# Shaping a minibinder against a response regulator

The binder covers a surface where a helix bearing exposed leucines lies beside a proline-containing loop, with charged side chains around the rim. This surface belongs to a response regulator transcription factor from a Chloroflexota bacterium. All structures here are computer models, and all binding outcomes are predicted rather than measured.

Target sequence: MLLGRGGTVNTQPLVLVADDEPRITKLVALTLQEEGFRVVTASGGEEALKKAEEVRPDIVLLDIVMPDLDGIEVMRQLREWRPVPVILLTAKGATSDKAKGLDLGADDYIAKPFHPDELAARVRAVLRRASGGSPGAGIVAFQDIEIDLERRLLRKAGDLVPLSRTEWLLLQHLAAHAGKVVLHSELLTKVWGPEYRDDLQYLRVWISRVRRKLGAAPGEPGPIRTFQGIGYVLDTEGDLSEPVVRDPVPARTTAGAGAADQTGSTTGVPPTE

The starting design, a helical minibinder of 79 residues: MSSPFEAYGGTEEEWQRYLEWFFEALEEFEEKLKSGEMSPREVMRELDRRIREDLPDISEDQADAFERIMRMLIRVVRQ

Structure prediction before any mutation:
């Protein structure tokens, strides 16, 4: 029983979430609580200011559009009195160049609708920087690839490459151990949990997707190398030379899954060794 | 520039539809957990069944997110 036994000091970060839509504040609260945060909610800008003073959150998530006091004004007032990190929740829709090009003074931005894993990752990255983490720590760069572990971003030849949660978790773990072989079971357990530790075919499918995001040509592993029967390594120095063993690549496993969306077997996904 | 939803195995329109569906599930199951009409095990089984029937095109990543969030709701209600 380790939770709650941390003594009289609560070390879990406290997040304040301000949005006038109760379904959004509930979703955000559940998402962040599942990730180990404490959460307080506010239904508008004036309530957010009041609660921020009362509970002194470690970070504030603010919807930009609120009927009483918009999130930009809330952020401005918070920062006059206390340097609290702020993430703005932007208007619905895909991220647009205009929204990204506007520097509104926030520490980060999240578009709605958002994926829960993106939300949690951005909160962690902002908190790490605010607690005095080294700038540039957590960046793994090689060739034309840049992996920002804090912001959960991949750049290839300077361009952002979007990653799903599963793709990111795989890449993050490989990058954190760059140059070292990571066991199949460790990757499976870290990303999906201990009940999946032996599902090697499932792991092969997801590794193939990450390879493509890193720019690997079809049929080639790129910087993620396979150690057959053992695991995978992110080779950031380019000196690991392992033979590439071609396997037939199934599109997906079909154990109980619907074959209704089956569009063929092989899609050009690079084989694993 | 690709949207975040393509990275997570879907489109923005699909994810918007899934979230609207999920908001209704959260409201219903929270009520039933609080009243005792459903146990935690029953809620998770019913959520899994409804995901399969109502959202047959949902990716594993998106379904996993819903299941994790529902487990957290159960923990919050049972405190």

Each step applies several changes together to the best design so far, so any explanation resting on one change is an inference.

## The charged rim and nearby loop

Step 1 makes Glu30Asn, Arg68Tyr and Arg75Gln. Glu30, on binder helix 1, forms a salt bridge with target Lys26. On binder helix 3, Arg68 pairs with target Glu34 and Asp117, while Arg75 has no regular partner. Would this variant be preferred over the start?

Prediction: No, the start binds far better. The variant cannot be placed reliably, plausibly because it gives up charge pairs on both helices.

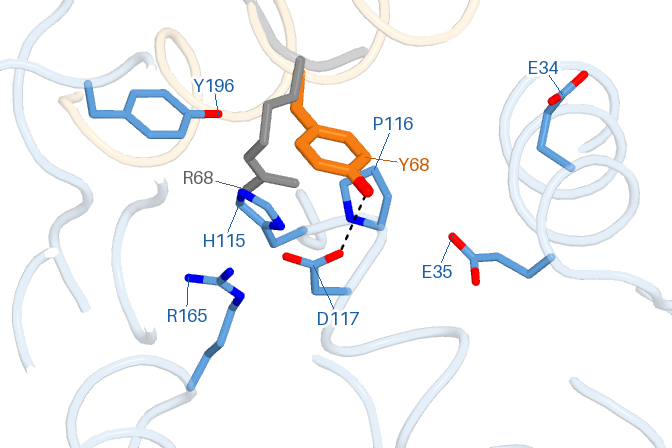
Arg68Tyr, with the old side chain gray, the new one orange, and target residues including Glu34 and Asp117 blue. Throughout, dashed lines are the polar contacts of just the one model drawn; the description keeps to bonds found in a majority of the models.

Step 2 tries Met1Asp, Gln16Leu and Arg68Asn. Binder Met1 grazes target Thr95 and Lys100, Gln16 grazes target Pro113, and Arg68 holds its salt bridges. Would this swap improve our design?

Prediction: No, a setback. The binder shifts and Leu16 settles against target Glu21, Arg23 and Ile24, but Asn68 only brushes the target. The added packing apparently cannot repay the lost salt bridges.

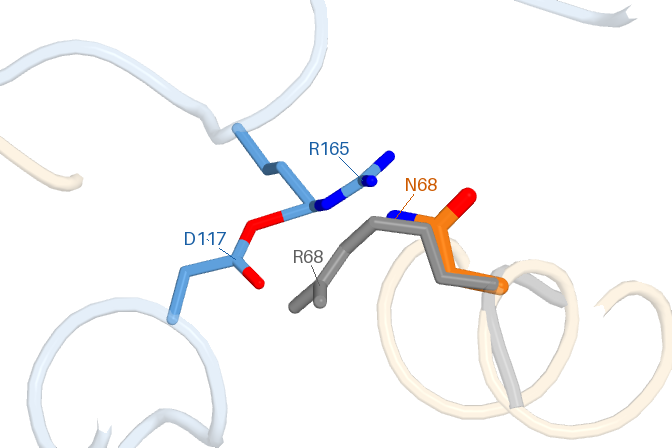
Arg68Asn near target Asp117 and Arg165, with the old binder overlaid on the new pose.

Step 3 combines Glu12Tyr, Phe23Leu and Ile69Phe. Binder Glu12 hydrogen-bonds to the backbone of target Gly93, Phe23 rests on target Arg23 and Leu27, and Ile69 meets target Leu27, Leu30 and Pro116. Is binding expected to strengthen or weaken?

Prediction: It weakens greatly. Phe69 reaches target Phe114 but leaves Leu30, the binder moves, and its Arg68 loses the bridge to target Glu34. The ring may be too bulky here.

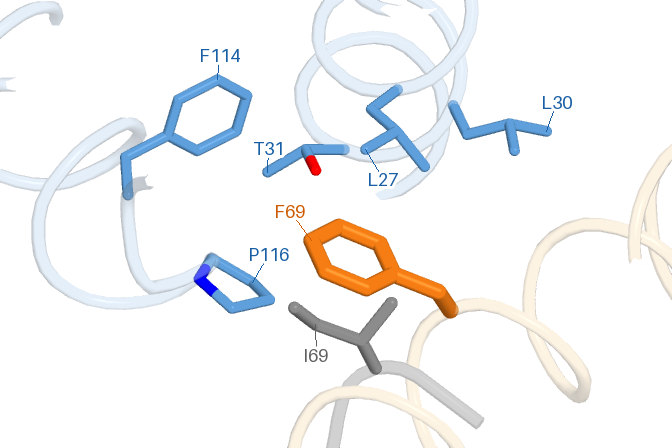
Ile69Phe among target Leu27, Leu30, Phe114 and Pro116.

Step 4 makes Phe5Ser, Trp15Tyr and Leu19Ile. All three original residues touch target Pro113. Binder Trp15 also covers target His115 and Pro116 and hydrogen-bonds to the Phe114 backbone. What happens to the modelled complex?

Prediction: It is much weaker. No dependable arrangement emerges, perhaps because tyrosine cannot reproduce tryptophan's broad face and hydrogen-bond geometry.

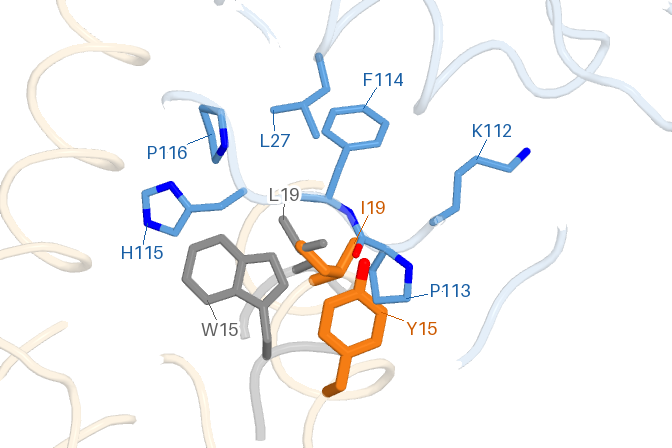
Trp15Tyr and Leu19Ile, overlaid on the earlier pose, beside target Pro113 through Pro116.

Step 5 tries Phe5Ile, Glu30Lys and Glu60Asp. Binder Phe5 lies on target Pro113, Glu30 pairs with target Lys26, and Glu60 hydrogen-bonds to target Tyr202. Would this variant be preferred?

Prediction: No, the start binds far better. The variant's placement is uncertain; a lysine facing target Lys26 probably turns attraction into repulsion.

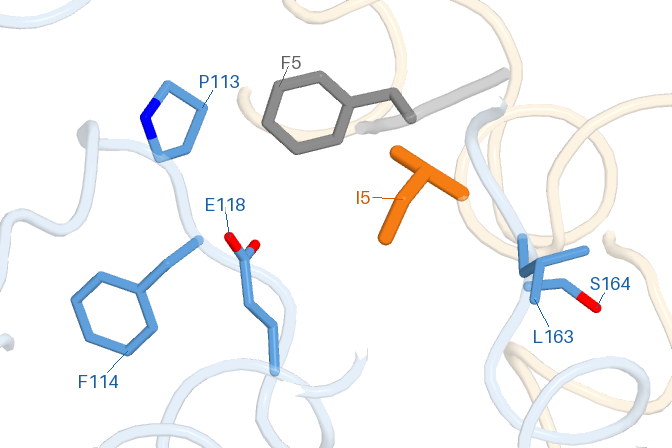
Phe5Ile, overlaid on the earlier pose, near target Pro113, Phe114 and Glu118.

## Along the leucine-bearing helix

Step 6 combines Glu6Asp, Phe23Tyr and Met72Glu. Binder Glu6 has no lasting contact, Phe23 lies on target Arg23 and Leu27, and Met72 lies along target Leu30, Gln33 and Glu34. Would the swap improve our design?

Prediction: Yes, an improvement, and all three changes carry forward. Tyr23 and Glu72 keep their predecessors' partners, Asp6 stays free, and binder Gln16 settles onto target Pro113. More polar side chains that preserve the packing may suit this partly charged surface.

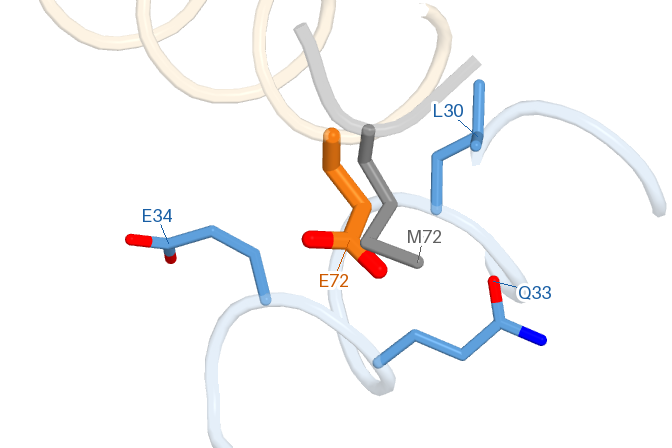
Met72Glu against target Leu30, Gln33 and Glu34.

Step 7 makes Glu12Lys, Gln16Ser and Phe22Leu. Binder Glu12 now touches target Lys92 and Pro113, Gln16 shares that proline, and Phe22 covers target Leu27. Is binding expected to strengthen or weaken?

Prediction: It weakens. Ser16 and Leu22 only graze their partners, suggesting they are too small, and Lys12 lies against the like-charged target Lys92.

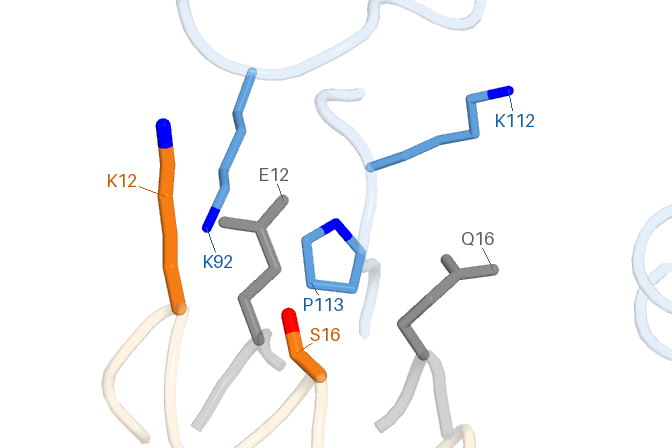
Glu12Lys and Gln16Ser near target Lys92 and Pro113.

Step 8 tries Ala7Gln, Glu27Tyr and Glu72Asn. Binder Ala7 currently lacks a partner, Glu27 pairs with target Arg23, and Glu72 lies along the target helix. What happens to the modelled complex?

Prediction: It weakens. Asn72 gains hydrogen bonds to target Gln33 and the Leu30 backbone, but Tyr27 trades a salt bridge for packing, and binder Trp15 loses its hydrogen bond. The losses seem to outweigh the gains.

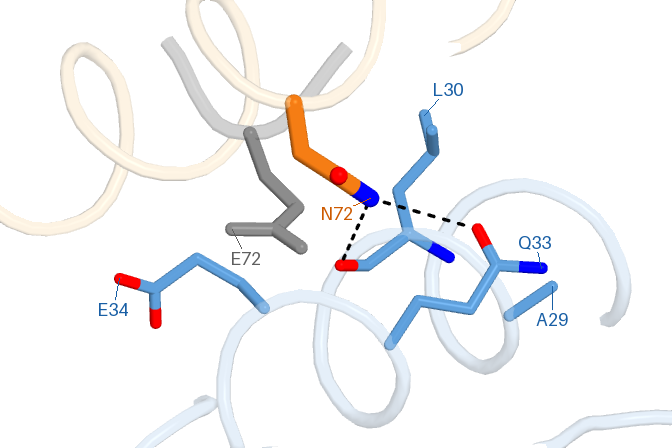
Glu72Asn beside target Leu30, Gln33 and Glu34.

Step 9 combines Tyr8Phe, Tyr23Met and Leu73Ile. Binder Tyr8 has no stable contact, Tyr23 meets target Arg23 and Leu27, and Leu73 meets target Leu30. Would this variant be preferred?

Prediction: No, the best design so far binds much better. Met23 and Ile73 retain those partners, and Met23 adds target Ile24, so the contacts do not explain the drop.

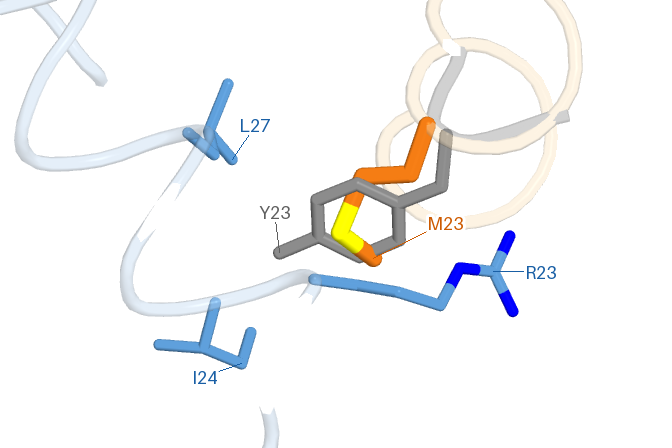
Tyr23Met by target Arg23, Ile24 and Leu27, with the old binder overlaid on the new pose.

Step 10 makes Glu12Met, Arg68Leu and Leu73Ile. Binder Glu12 touches target Lys92 and Pro113, Arg68 now bridges target Glu34, Glu35 and Asp117, and Leu73 touches target Leu30. Would the swap improve our design?

Prediction: No, a large setback. The model finds no convincing fit, likely in part because leucine offers the acidic cluster no countercharge.

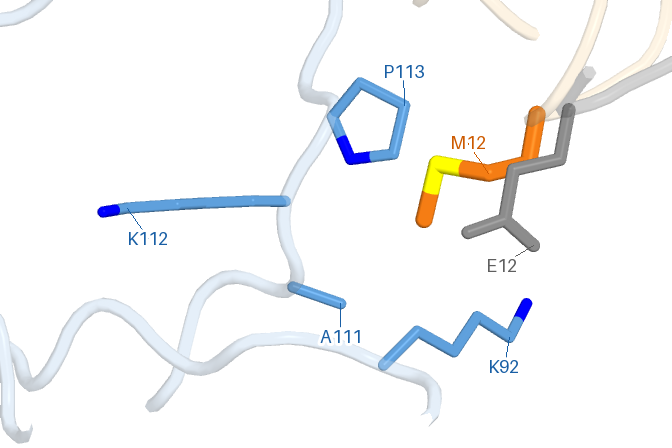
Glu12Met, overlaid on the earlier pose, near target Lys92 and Pro113.

Step 11 tries Tyr23Trp, Glu27Asp and Glu72Thr. Binder Tyr23 rests on target Arg23 and Leu27, Glu27 pairs with that arginine, and Glu72 follows the target helix. Is binding expected to strengthen or weaken?

Prediction: It weakens sharply. Thr72 keeps the same neighbours, but Asp27 switches to target Lys26, and binder Trp23 and Phe22 both miss target Leu27. The larger ring may drive the accompanying shift in pose.

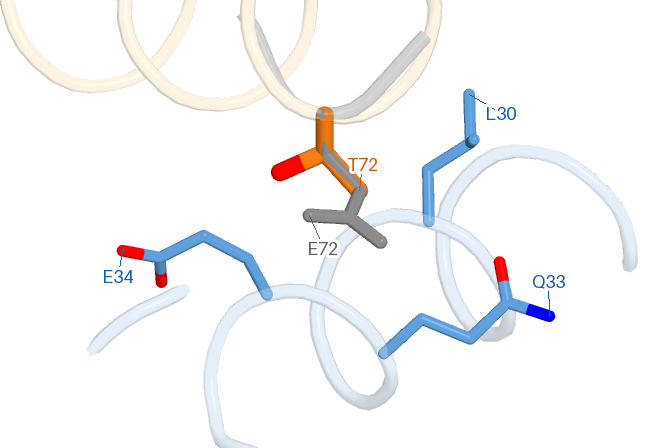
Glu72Thr by target Leu30, Gln33 and Glu34, with the old binder overlaid on the new pose.

Step 12 combines Ala7Leu, Phe22Ile and Tyr23Gln. Binder Ala7 is unengaged, while both rings press on target Leu27. What happens to the modelled complex?

Prediction: It is much weaker. The binder shifts, and although Gln23 retains its partners, Ile22 scarcely reaches target Leu27. That leucine seems best covered by aromatic rings.

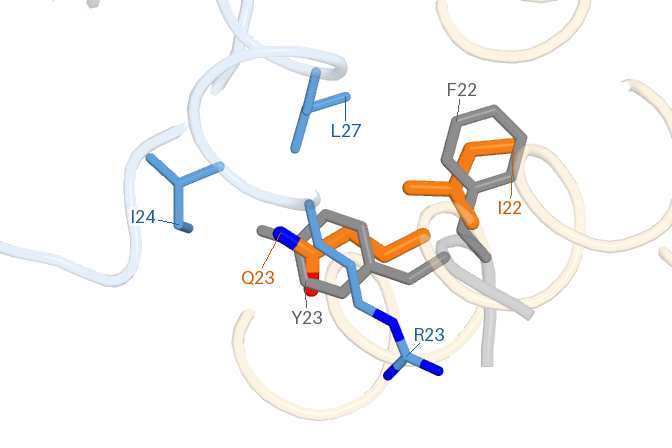
Tyr23Gln and Phe22Ile beside target Arg23, Ile24 and Leu27.

Step 13 makes Glu12Asn, Glu72Lys and Leu73Phe. Binder Glu12 touches target Lys92 and Pro113, while Glu72 and Leu73 share target Leu30. Would this variant be preferred?

Prediction: No, the best design so far binds far better. Without a trustworthy pose the cause is unclear, though phenylalanine may crowd target Leu30.

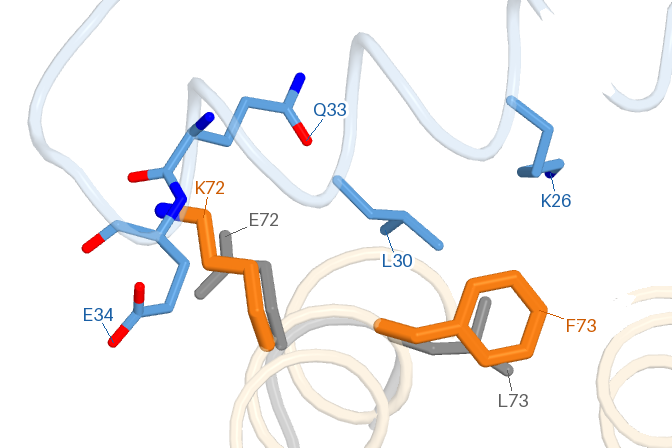
Glu72Lys and Leu73Phe, overlaid on the earlier pose, near target Leu30, Gln33 and Glu34.

## The lysine edge and the acidic cluster

Step 14 tries Glu12Tyr, Phe22Glu and Glu30Lys. The original residues contact target Lys92 and Pro113, Leu27, and Lys26, respectively. Would the swap improve our design?

Prediction: No, a large setback. The binder finds no settled position. A charge against target Leu27 and a lysine opposite target Lys26 are both plausible costs.

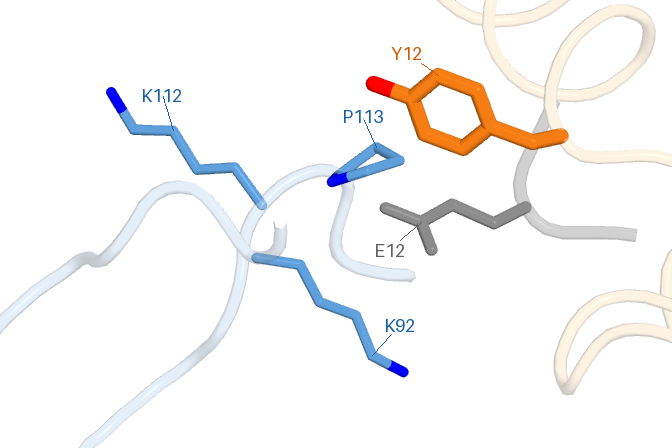
Glu12Tyr, overlaid on the earlier pose, near target Lys92 and Pro113.

Step 15 combines Tyr23Gly, Asp61Pro and Arg68His. Binder Tyr23 covers target Arg23 and Leu27, Asp61 brushes target His115, and Arg68 bridges the acidic cluster. Is binding expected to strengthen or weaken?

Prediction: It weakens greatly. In a shifted pose, Gly23 loses contact, and His68 hydrogen-bonds to target Glu34 and Thr166 without forming salt bridges. Glycine and proline may also destabilize their helices.

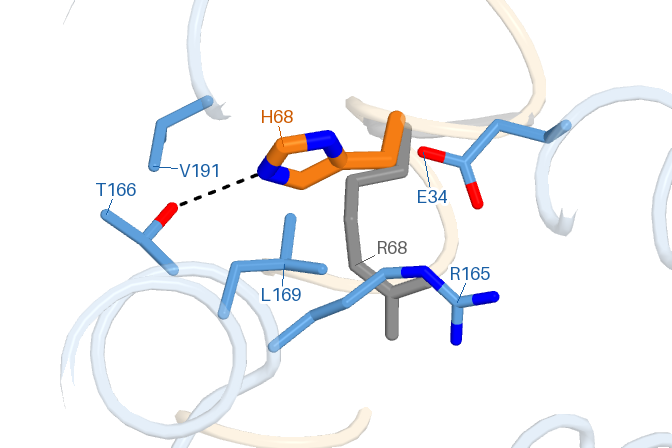
Arg68His by target Glu34, Arg165 and Thr166, with the old binder overlaid on the new pose.

Step 16 makes Glu12Ser, Tyr18Lys and Pro40Asp. Binder Glu12 lies against target Lys92 and Pro113; Tyr18 on helix 1 and Pro40 on helix 2 have no regular target partners. What happens to the modelled complex?

Prediction: It strengthens, and these changes carry forward. Ser12 only skims the target, Lys18 and Asp40 stay unengaged, and binder Tyr8 gains packing on target His115 and Asp117. The benefit may be indirect, through a better-seated binder loop.

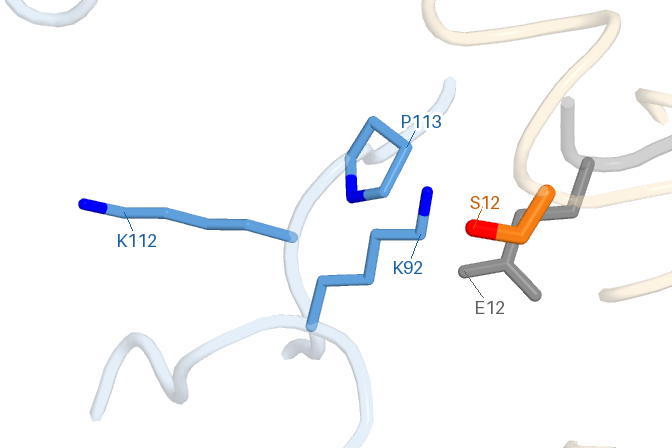
Glu12Ser near target Lys92, Lys112 and Pro113.

Step 17 tries Arg68Lys, Glu72His and Leu73Asn. Binder Arg68 bridges the acidic cluster, while Glu72 and Leu73 both touch target Leu30. Would this variant be preferred?

Prediction: No, the best design so far binds much better. The variant has no reliable placement. Lysine keeps the charge but may not span the acids as arginine's forked tip does, and asparagine probably covers target Leu30 poorly.

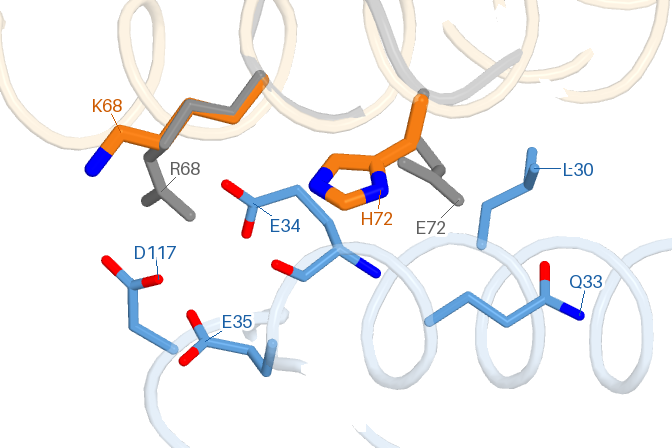
Glu72His and Arg68Lys, overlaid on the earlier pose, near target Leu30, Glu34, Glu35 and Asp117.

## The whole interface

The best design overall comes from step 16 and carries Glu6Asp, Glu12Ser, Tyr18Lys, Phe23Tyr, Pro40Asp and Met72Glu. It is predicted to bind better than the start, with a confidently modelled interface.

Final sequence: MSSPFDAYGGTSEEWQRKLEWFYEALEEFEEKLKSGEMSDREVMRELDRRIREDLPDISEDQADAFERIMRELIRVVRQ

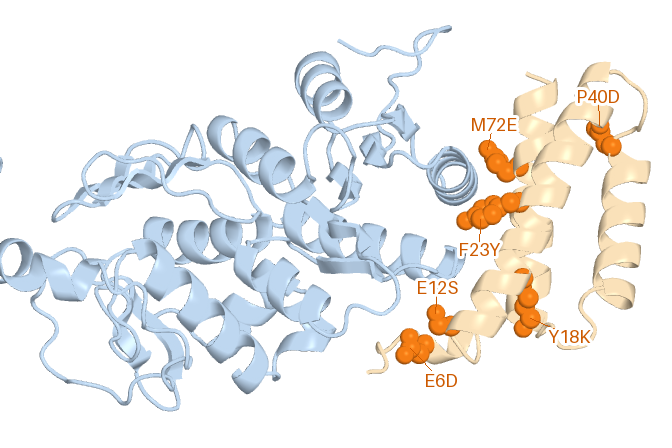
The final complex, with the target pale blue, the binder pale orange, and side chains that differ from the start as orange spheres.

The predictions favor a closely fitted hydrophobic centre. Binder Trp15 covers target Pro113 through Pro116, supported by Leu19. Phenylalanine at binder position 22 and tyrosine at 23 cover target Leu27, while aliphatic Ile69 and Leu73 cover target Leu30.

Around that centre, they favor complementary charges: binder Arg68 facing target Glu34, Glu35 and Asp117, binder Glu24 and Glu27 facing target Arg23, and binder Glu30 facing target Lys26. Glutamate at binder position 72 and serine at 12 accompany gains, though neither is tested alone.

They disfavor replacing binder Arg68, removing or reversing the charge of Glu30, giving up the rings at 22 and 23, or crowding the centre with tryptophan at 23 or phenylalanine at 69 or 73.